Researcher: The target is a TfoX N-terminal domain-containing protein from Planctomycetota, possibly just one domain: MSEATETQTLGRAELDQLAKPRYGSFTLPTGARIVFMSLRRSVLYAIDAGVFDSEGNQVEGRLRERPARILAACLCDSKGARLYRDDEWERVDNLPPDVFEPLWAAVRKHLGFDDKAADDEAADSAKN

The starting nanobody, numbered sequentially along its chain, is: QVQLQESGGGLVQAGGSLRLSCAAAGRTSSISFMGWFRQAPGKEREFVGTMKLRFDFTYYADSVKGRFIISRDNAKNTVYLQMNSLKPEDTAVYYCAASRGFPKNKNSYDYWGQGTQVTVSS

Structure prediction before any mutation:
């Protein structure tokens, strides 16, 4: 008797497979490709934790730097080896805006951010 | 519009525990953060902790870290504050707040509840 294959209870081996990075890419107008990988939850959590101080206030500059810090954690070569260390985020931030912004948009989509305003932006301080 | 409703405040002895709830209603799909603030008499409202609702990442003030735990019910727009090992210094009105993006400070939260009193007797 076989159960429907759509109803599977995952074990450790299957969860370990899910933990492996998933890869995506962004293609420049020249046809050259930039490869990036999904992040572990712990990596994204650590980057987001750096945005706030112990009083819940944004640390100066950290929200602005967040896209570059995430990209530094994601960008890799075709074999999955990272291109930049975590402390090299400024080198990623030096990319021209016409490369950086569409690359960041592609990575946000790959990471599962539904709406960039909901996940990535400063709170709207417009009148409540 | 989003409406926030706190519940669960009360009187508790030092060392005790209490759980606050904050239910969100209305157009909640735009909310990125739900958090807790408190205000003791004669003091400014201060940060307790917040949760980024995407992935449930939590952040705490140093004074409550390790004692307070923010959680939520995934199926209900409700966030909880579990307060353990309570001290008289935790006595305050506790406010739930919500933000549509990364809040810059307490003043950038878009929506606030009415507050619920927590009193910790020595």
């Amino acid at each position: 008797m076989s159960e429907a294959t759509e109803t599977q209870t995952l074990g450790r081996a299957e969860l370990d497979q899910l933990a492996k990075p998933r890869y995506g890419s962004f293609t420049l107008p020249t046809g050259a490709r930039i490869v990036f990988m999904s992040l572990r939850r712990s990596v994204l959590y650590a980057i987001d934790a750096g945005v706030f101080d112990s009083e819940g206030n944004q640390v100066e500059g950290r929200l602005r730097e967040r896209p570059a810090r995430i990209l530094a954690a994601c960008l890799c070569d075709s074999k999955g080896a990272r291109l930049y260390r975590d402390d090299e985020w400024e080198r990623v931030d030096n990319l021209p805006p016409d490369v950086f912004e569409p690359l960041w948009a592609a990575v946000r989509k790959h990471l599962g951010f539904d709406d960039k305003a909901a996940d990535d932006e400063a709170a709207d301080s417009a009148k409540n | 519009q989003v409406q926030l409703q706190e519940s669960g405040g009360g009187l508790v002895q030092a060392g005790g525990s209490l759980r606050l709830s904050c239910a969100a209603a209305g157009r909640t799909s735009s909310i990125s953060f739900m958090g807790w603030f408190r205000q003791a008499p004669g003091k400014e409202r201060e940060f307790v902790g917040t949760m980024k609702l995407r992935f449930d990442f939590t952040y705490y003030a140093d004074s409550v870290k390790g004692r307070f735990i923010i959680s939520r019910d995934n199926a209900k727009n409700t966030v909880y504050l579990q307060m353990n090992s309570l001290k008289p210094e935790d006595t305050a009105v506790y406010y739930c707040a919500a933000s549509r993006g990364f809040p810059k400070n307490k003043n950038s939260y878009d929506y606030w509840g009415q507050g619920t009193q927590v009193t910790v007797s020595s």

Where is the site?

Modeller: The binder's CDR2 and CDR3 meet a target helix bearing Tyr45 and Asp48, and the following loop, from Phe52 to Gln58. All structures and binding changes here are computed, with none confirmed by measurement.

Researcher: Each design faces the baseline, the best so far. Would skipping Y59M+R100W mean missing a better binder?

Modeller: No, predicted binding declines. In CDR2, Met59 keeps tyrosine's contact with target Phe52 but loses Tyr45, Asp48 and Ala49. CDR3's Trp100 meets target Ala123, and the pose shifts. Neither substitution can be blamed alone.

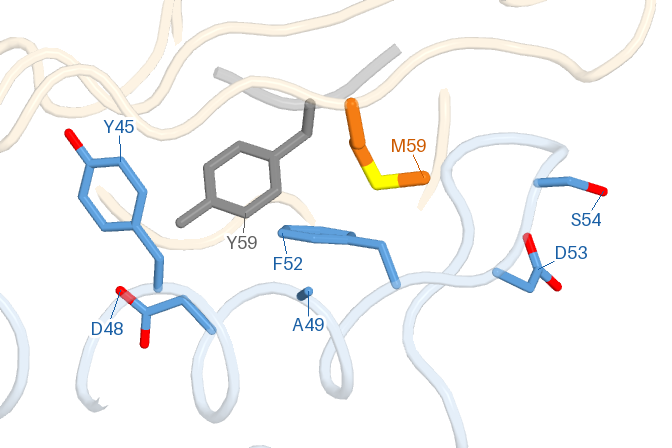
Y59M beside target Tyr45 and Phe52, with the old side chain gray, the new orange and target residues blue. Throughout, dashed lines are the polar contacts of just the one model drawn; the text counts only contacts that most of the models share.

Researcher: Does F33P+Y109G compromise recognition?

Modeller: Yes, severely in the prediction. CDR1's Phe33 normally rests against target Phe52, while CDR3's Tyr109 has no stable contact. No reliable pose emerges; proline's rigidity or glycine's flexibility may disturb the loops.

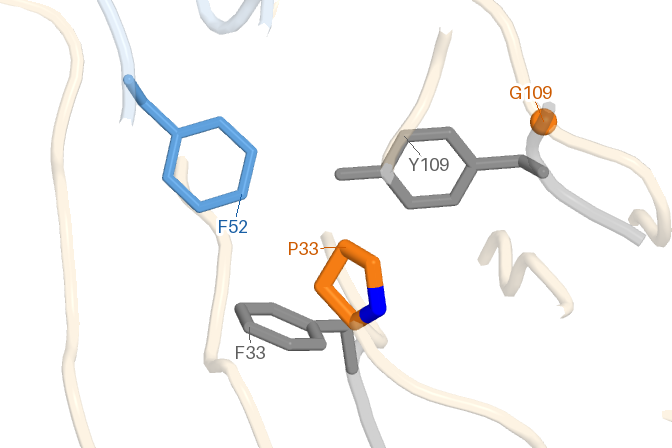
F33P+Y109G with target Phe52.

Researcher: Is the effect of T58F on affinity positive, negative or null?

Modeller: Negative, as computed. CDR2's Thr58 hydrogen-bonds to target Tyr45 through both backbone and side chain. Phenylalanine, lacking a hydroxyl, only grazes that residue in a shifted pose, suggesting those bonds matter.

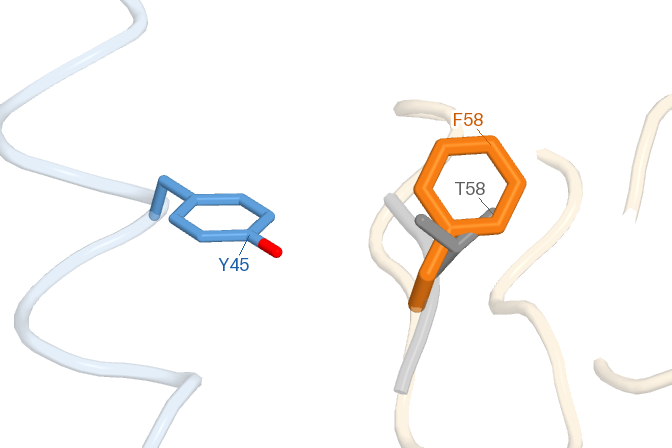
T58F with target Tyr45.

Researcher: How would a design carrying F57Q fare?

Modeller: Likely worse than the baseline. CDR2's Phe57 lies against target Arg41, Leu44 and Tyr45. Glutamine hydrogen-bonds to Tyr45's backbone but leaves the other two, and binder Arg54 loses its salt bridges. This helix face may prefer a broad hydrophobic partner.

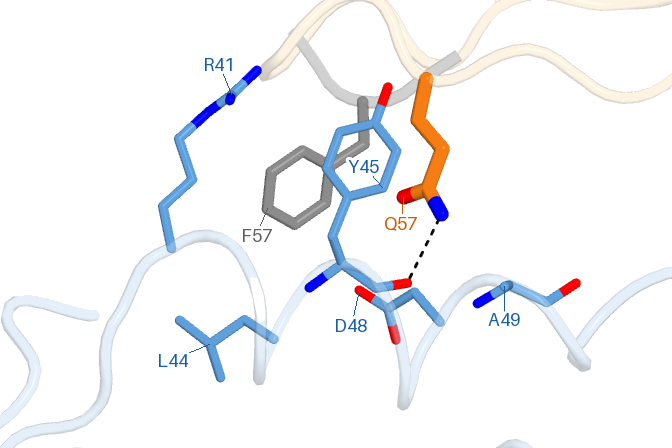
F57Q with target Arg41, Leu44 and Tyr45.

Researcher: Does F102L+K104A weaken or strengthen the grip?

Modeller: It greatly weakens the predicted grip, leaving no dependable pose. In the baseline's CDR3, Phe102 nestles among target Val51, Phe52, Leu63 and Arg66, and Lys104 bonds backbone to backbone with target Gln58. Leucine may underfill that hollow, though its effect isn't isolated.

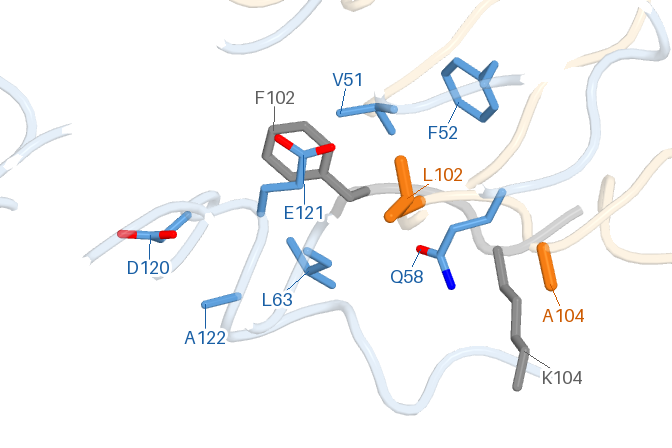
F102L+K104A with target Val51, Phe52, Gln58 and Leu63.

Researcher: Would leaving out F57L+F102M cost me a better binder?

Modeller: No, computed binding falls sharply, and the placement is uncertain. Both CDR2 and CDR3 give up a ring that lies against the target, so hydrophobicity without the shape may be insufficient.

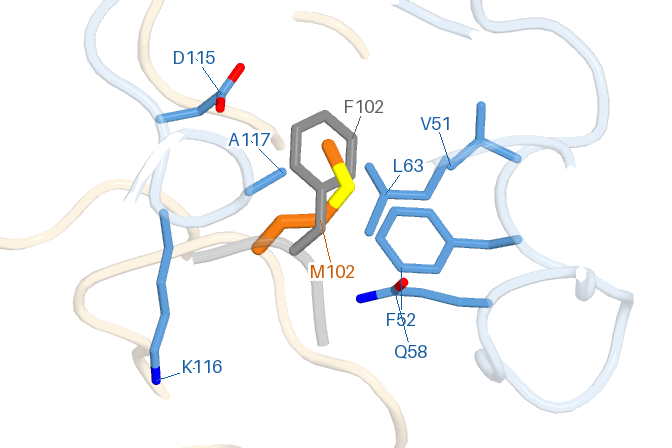
F102M with target Val51, Phe52 and Leu63.

Researcher: Does K52E compromise recognition?

Modeller: Yes, modelled recognition suffers. CDR2's Lys52 forms a salt bridge with target Asp48, though it also sits near the positive Arg66. Glutamate engages neither steadily and the binder shifts, so the bridge seems to outweigh that repulsion.

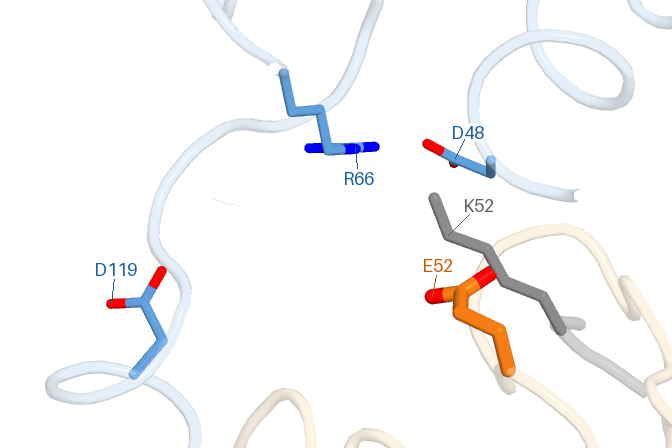
K52E with target Asp48 and Arg66.

Researcher: What is the effect of F57L+F102R on affinity?

Modeller: Strongly negative, by prediction. The same two rings go, and a charge replaces the one near target Leu63 and Arg66. Burying it could be costly, but there is no trustworthy pose to check.

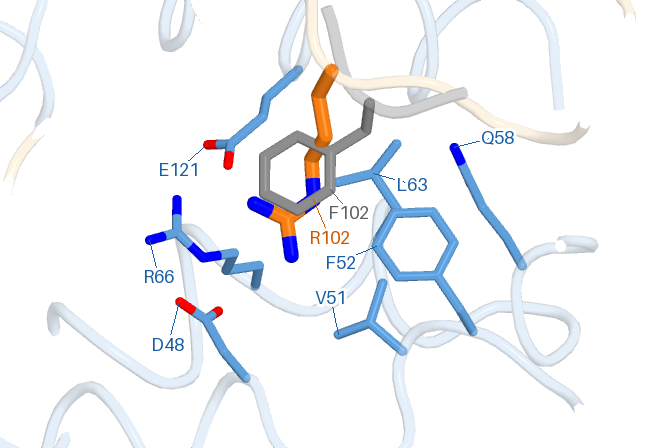
F102R with target Phe52, Leu63 and Arg66.

Researcher: Were the binder to carry T58W+P103Y, how would it fare?

Modeller: Likely far worse. In the baseline, Thr58 bonds to target Tyr45, and CDR3's Pro103 touches target Phe52 while its backbone bonds to Gln58. Bulky rings may disrupt either arrangement, though the new pose is unresolved.

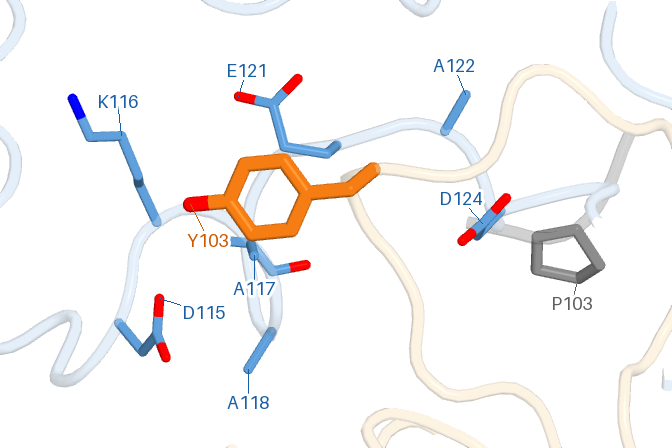
P103Y laid onto the earlier pose, with target Asp115, Ala118 and Glu121.

Researcher: Does D56E+F102W weaken or strengthen the grip?

Modeller: It strengthens the predicted grip and becomes the baseline. Binder Trp102 keeps target Val51, Phe52, Leu63 and Arg66, and trades Asp119 for Asp48. CDR2's Glu56 only brushes target Arg41, where aspartate has no steady partner. The larger ring plausibly fills the hollow better, but neither substitution is tested alone.

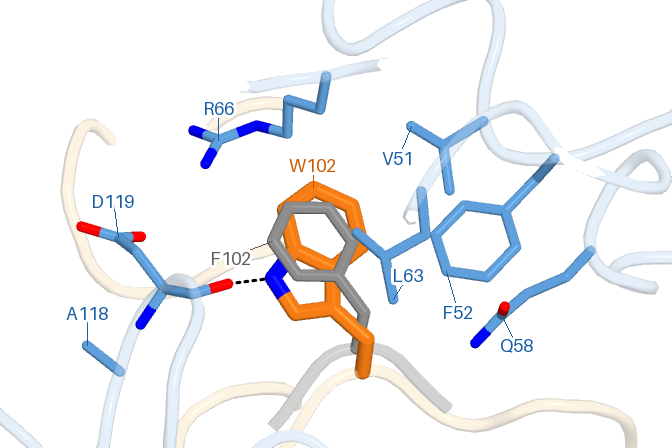
F102W with target Val51, Phe52, Leu63 and Arg66.

Researcher: Would omitting W102L+N105S mean missing a better binder?

Modeller: No, expected binding drops steeply, with no credible pose. CDR3's Asn105 only skims target Gly56 and Asn57, so losing tryptophan's broad packing is the likelier cause, though unproven.

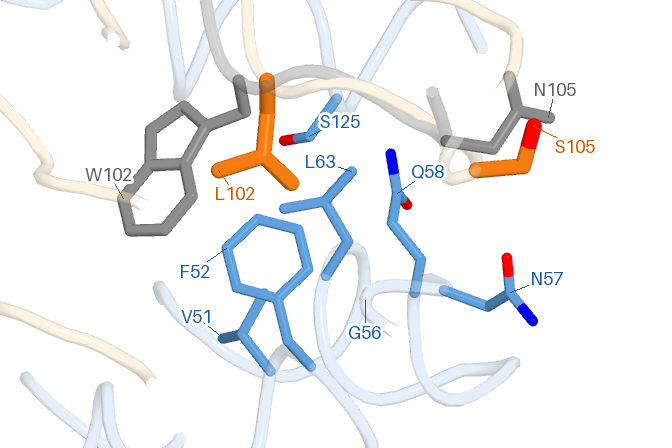
W102L+N105S with target Phe52, Gly56, Asn57 and Leu63.

Researcher: Does Y59L compromise recognition?

Modeller: No, predicted recognition improves, and this becomes the baseline. Leucine keeps target Phe52 while giving up tyrosine's contacts with Asp48 and Ala49. Binder Phe57 moves from target Arg41 and Leu44 onto Ala49 and Phe52, perhaps using the vacated room. Y59M+R100W shows a similar move yet fares worse, so room alone cannot explain the gain.

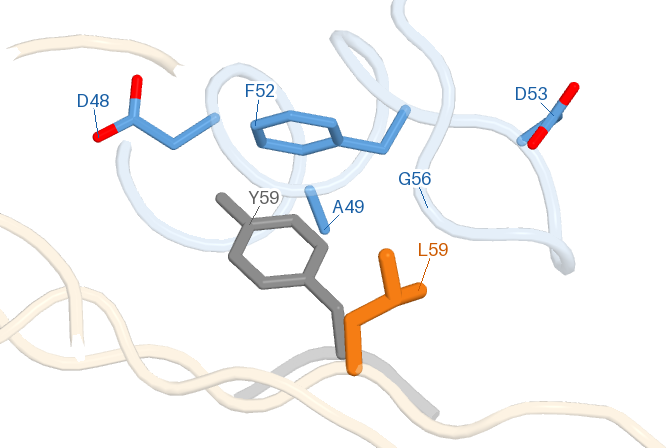
Y59L with target Asp48, Ala49 and Phe52.

Researcher: Is R100L+P103Q positive, negative or null for affinity?

Modeller: Strongly negative, as modelled. Binder position 100 has no lasting contact either way, while Gln103 loses proline's contacts with target Phe52 and Gln58, and the pose moves. Proline may brace CDR3, although the two effects aren't separated.

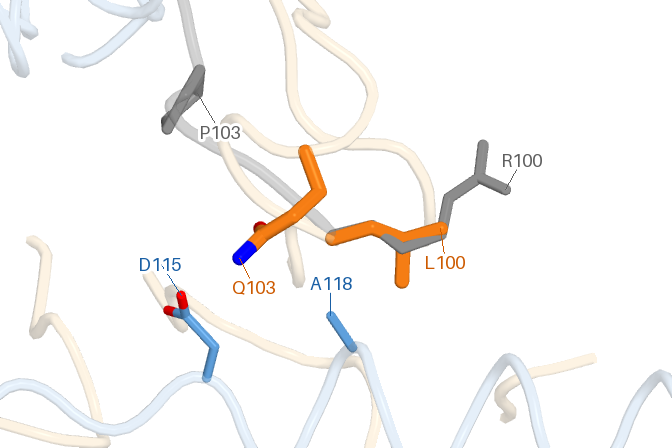
R100L+P103Q with target Asp115 and Ala118, the old binder laid onto the new pose.

Researcher: How would F55Y fare against the baseline?

Modeller: Likely worse. CDR2's Phe55 sits against target Leu44, Gly112 and Phe113. Tyrosine leaves the latter two for Tyr45, the pose shifts, and binder Thr58 loses its hydrogen bonds. The added hydroxyl may suit that nonpolar corner poorly.

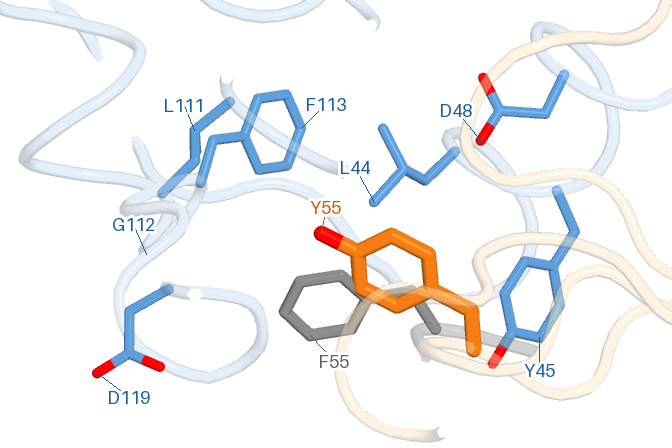
F55Y with target Leu44, Tyr45, Gly112 and Phe113.

Researcher: Does K52R loosen or tighten the grip?

Modeller: It loosens the computed grip. Like lysine, arginine pairs with target Asp48 and lies near Arg66, so the contacts don't explain the decline.

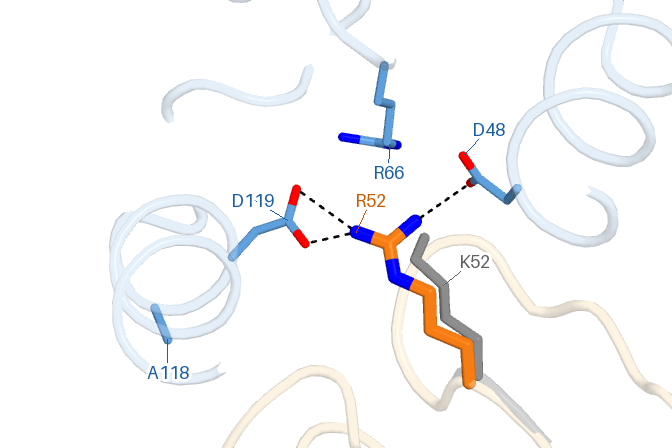
K52R with target Asp48 and Arg66.

Researcher: Would passing over T58R cost me a better binder?

Modeller: No, predicted binding declines. Arginine loses threonine's hydrogen bonds to target Tyr45 and finds no steady replacement. As with phenylalanine, a larger side chain seems unable to reproduce that geometry.

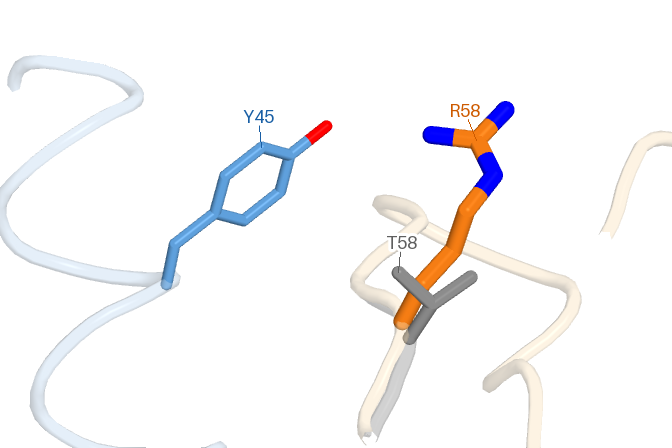
T58R with target Tyr45.

Researcher: Does G101N compromise recognition?

Modeller: No, predicted recognition is about the same, so the baseline stays. CDR3's Gly101 has no stable contact; asparagine reaches target Ala117 and Asp124 without evident benefit.

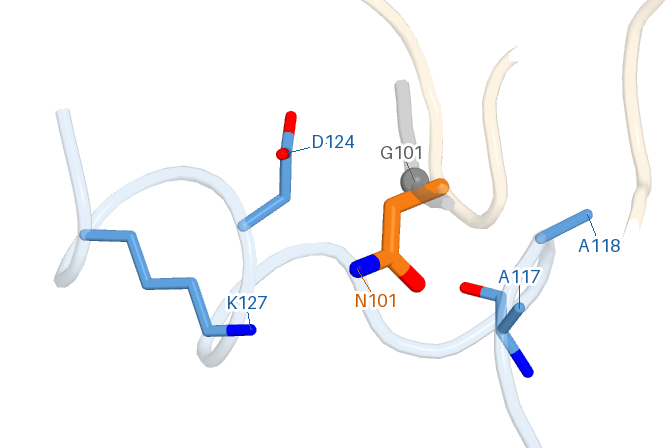
G101N with target Ala117 and Asp124.

Researcher: Which design is best overall?

Modeller: The one carrying D56E+Y59L+F102W, predicted to bind far better than the start, with a confidently modelled interface: QVQLQESGGGLVQAGGSLRLSCAAAGRTSSISFMGWFRQAPGKEREFVGTMKLRFEFTLYADSVKGRFIISRDNAKNTVYLQMNSLKPEDTAVYYCAASRGWPKNKNSYDYWGQGTQVTVSS

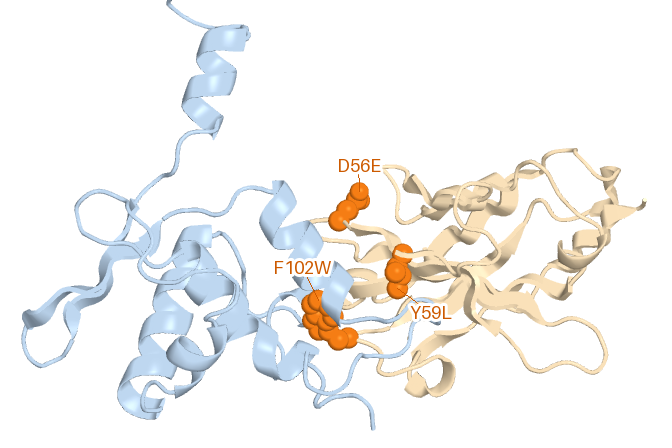
The final complex, target pale blue and binder pale orange, with side chains that differ from the start as orange spheres.

Researcher: What does this target want from a binder?

Modeller: The predictions favor surrounding target Phe52 with hydrophobic side chains: binder Phe33, Phe57, Leu59, Trp102 and Pro103. They prefer leucine to tyrosine at binder position 59, and a large aromatic at 102, with tryptophan's gain seen only alongside Glu56. They also favor keeping binder Phe55 against target Leu44 and Phe113, binder Lys52 paired with target Asp48, and the binder's small, polar Thr58 bonded to target Tyr45.

In the binder, they argue against bulk at 58, added polarity at 55 or 57, and either charge reversal or arginine at 52. Every design that replaces Pro103 or removes the ring at 102 is predicted to fare far worse, though each also carries a second substitution.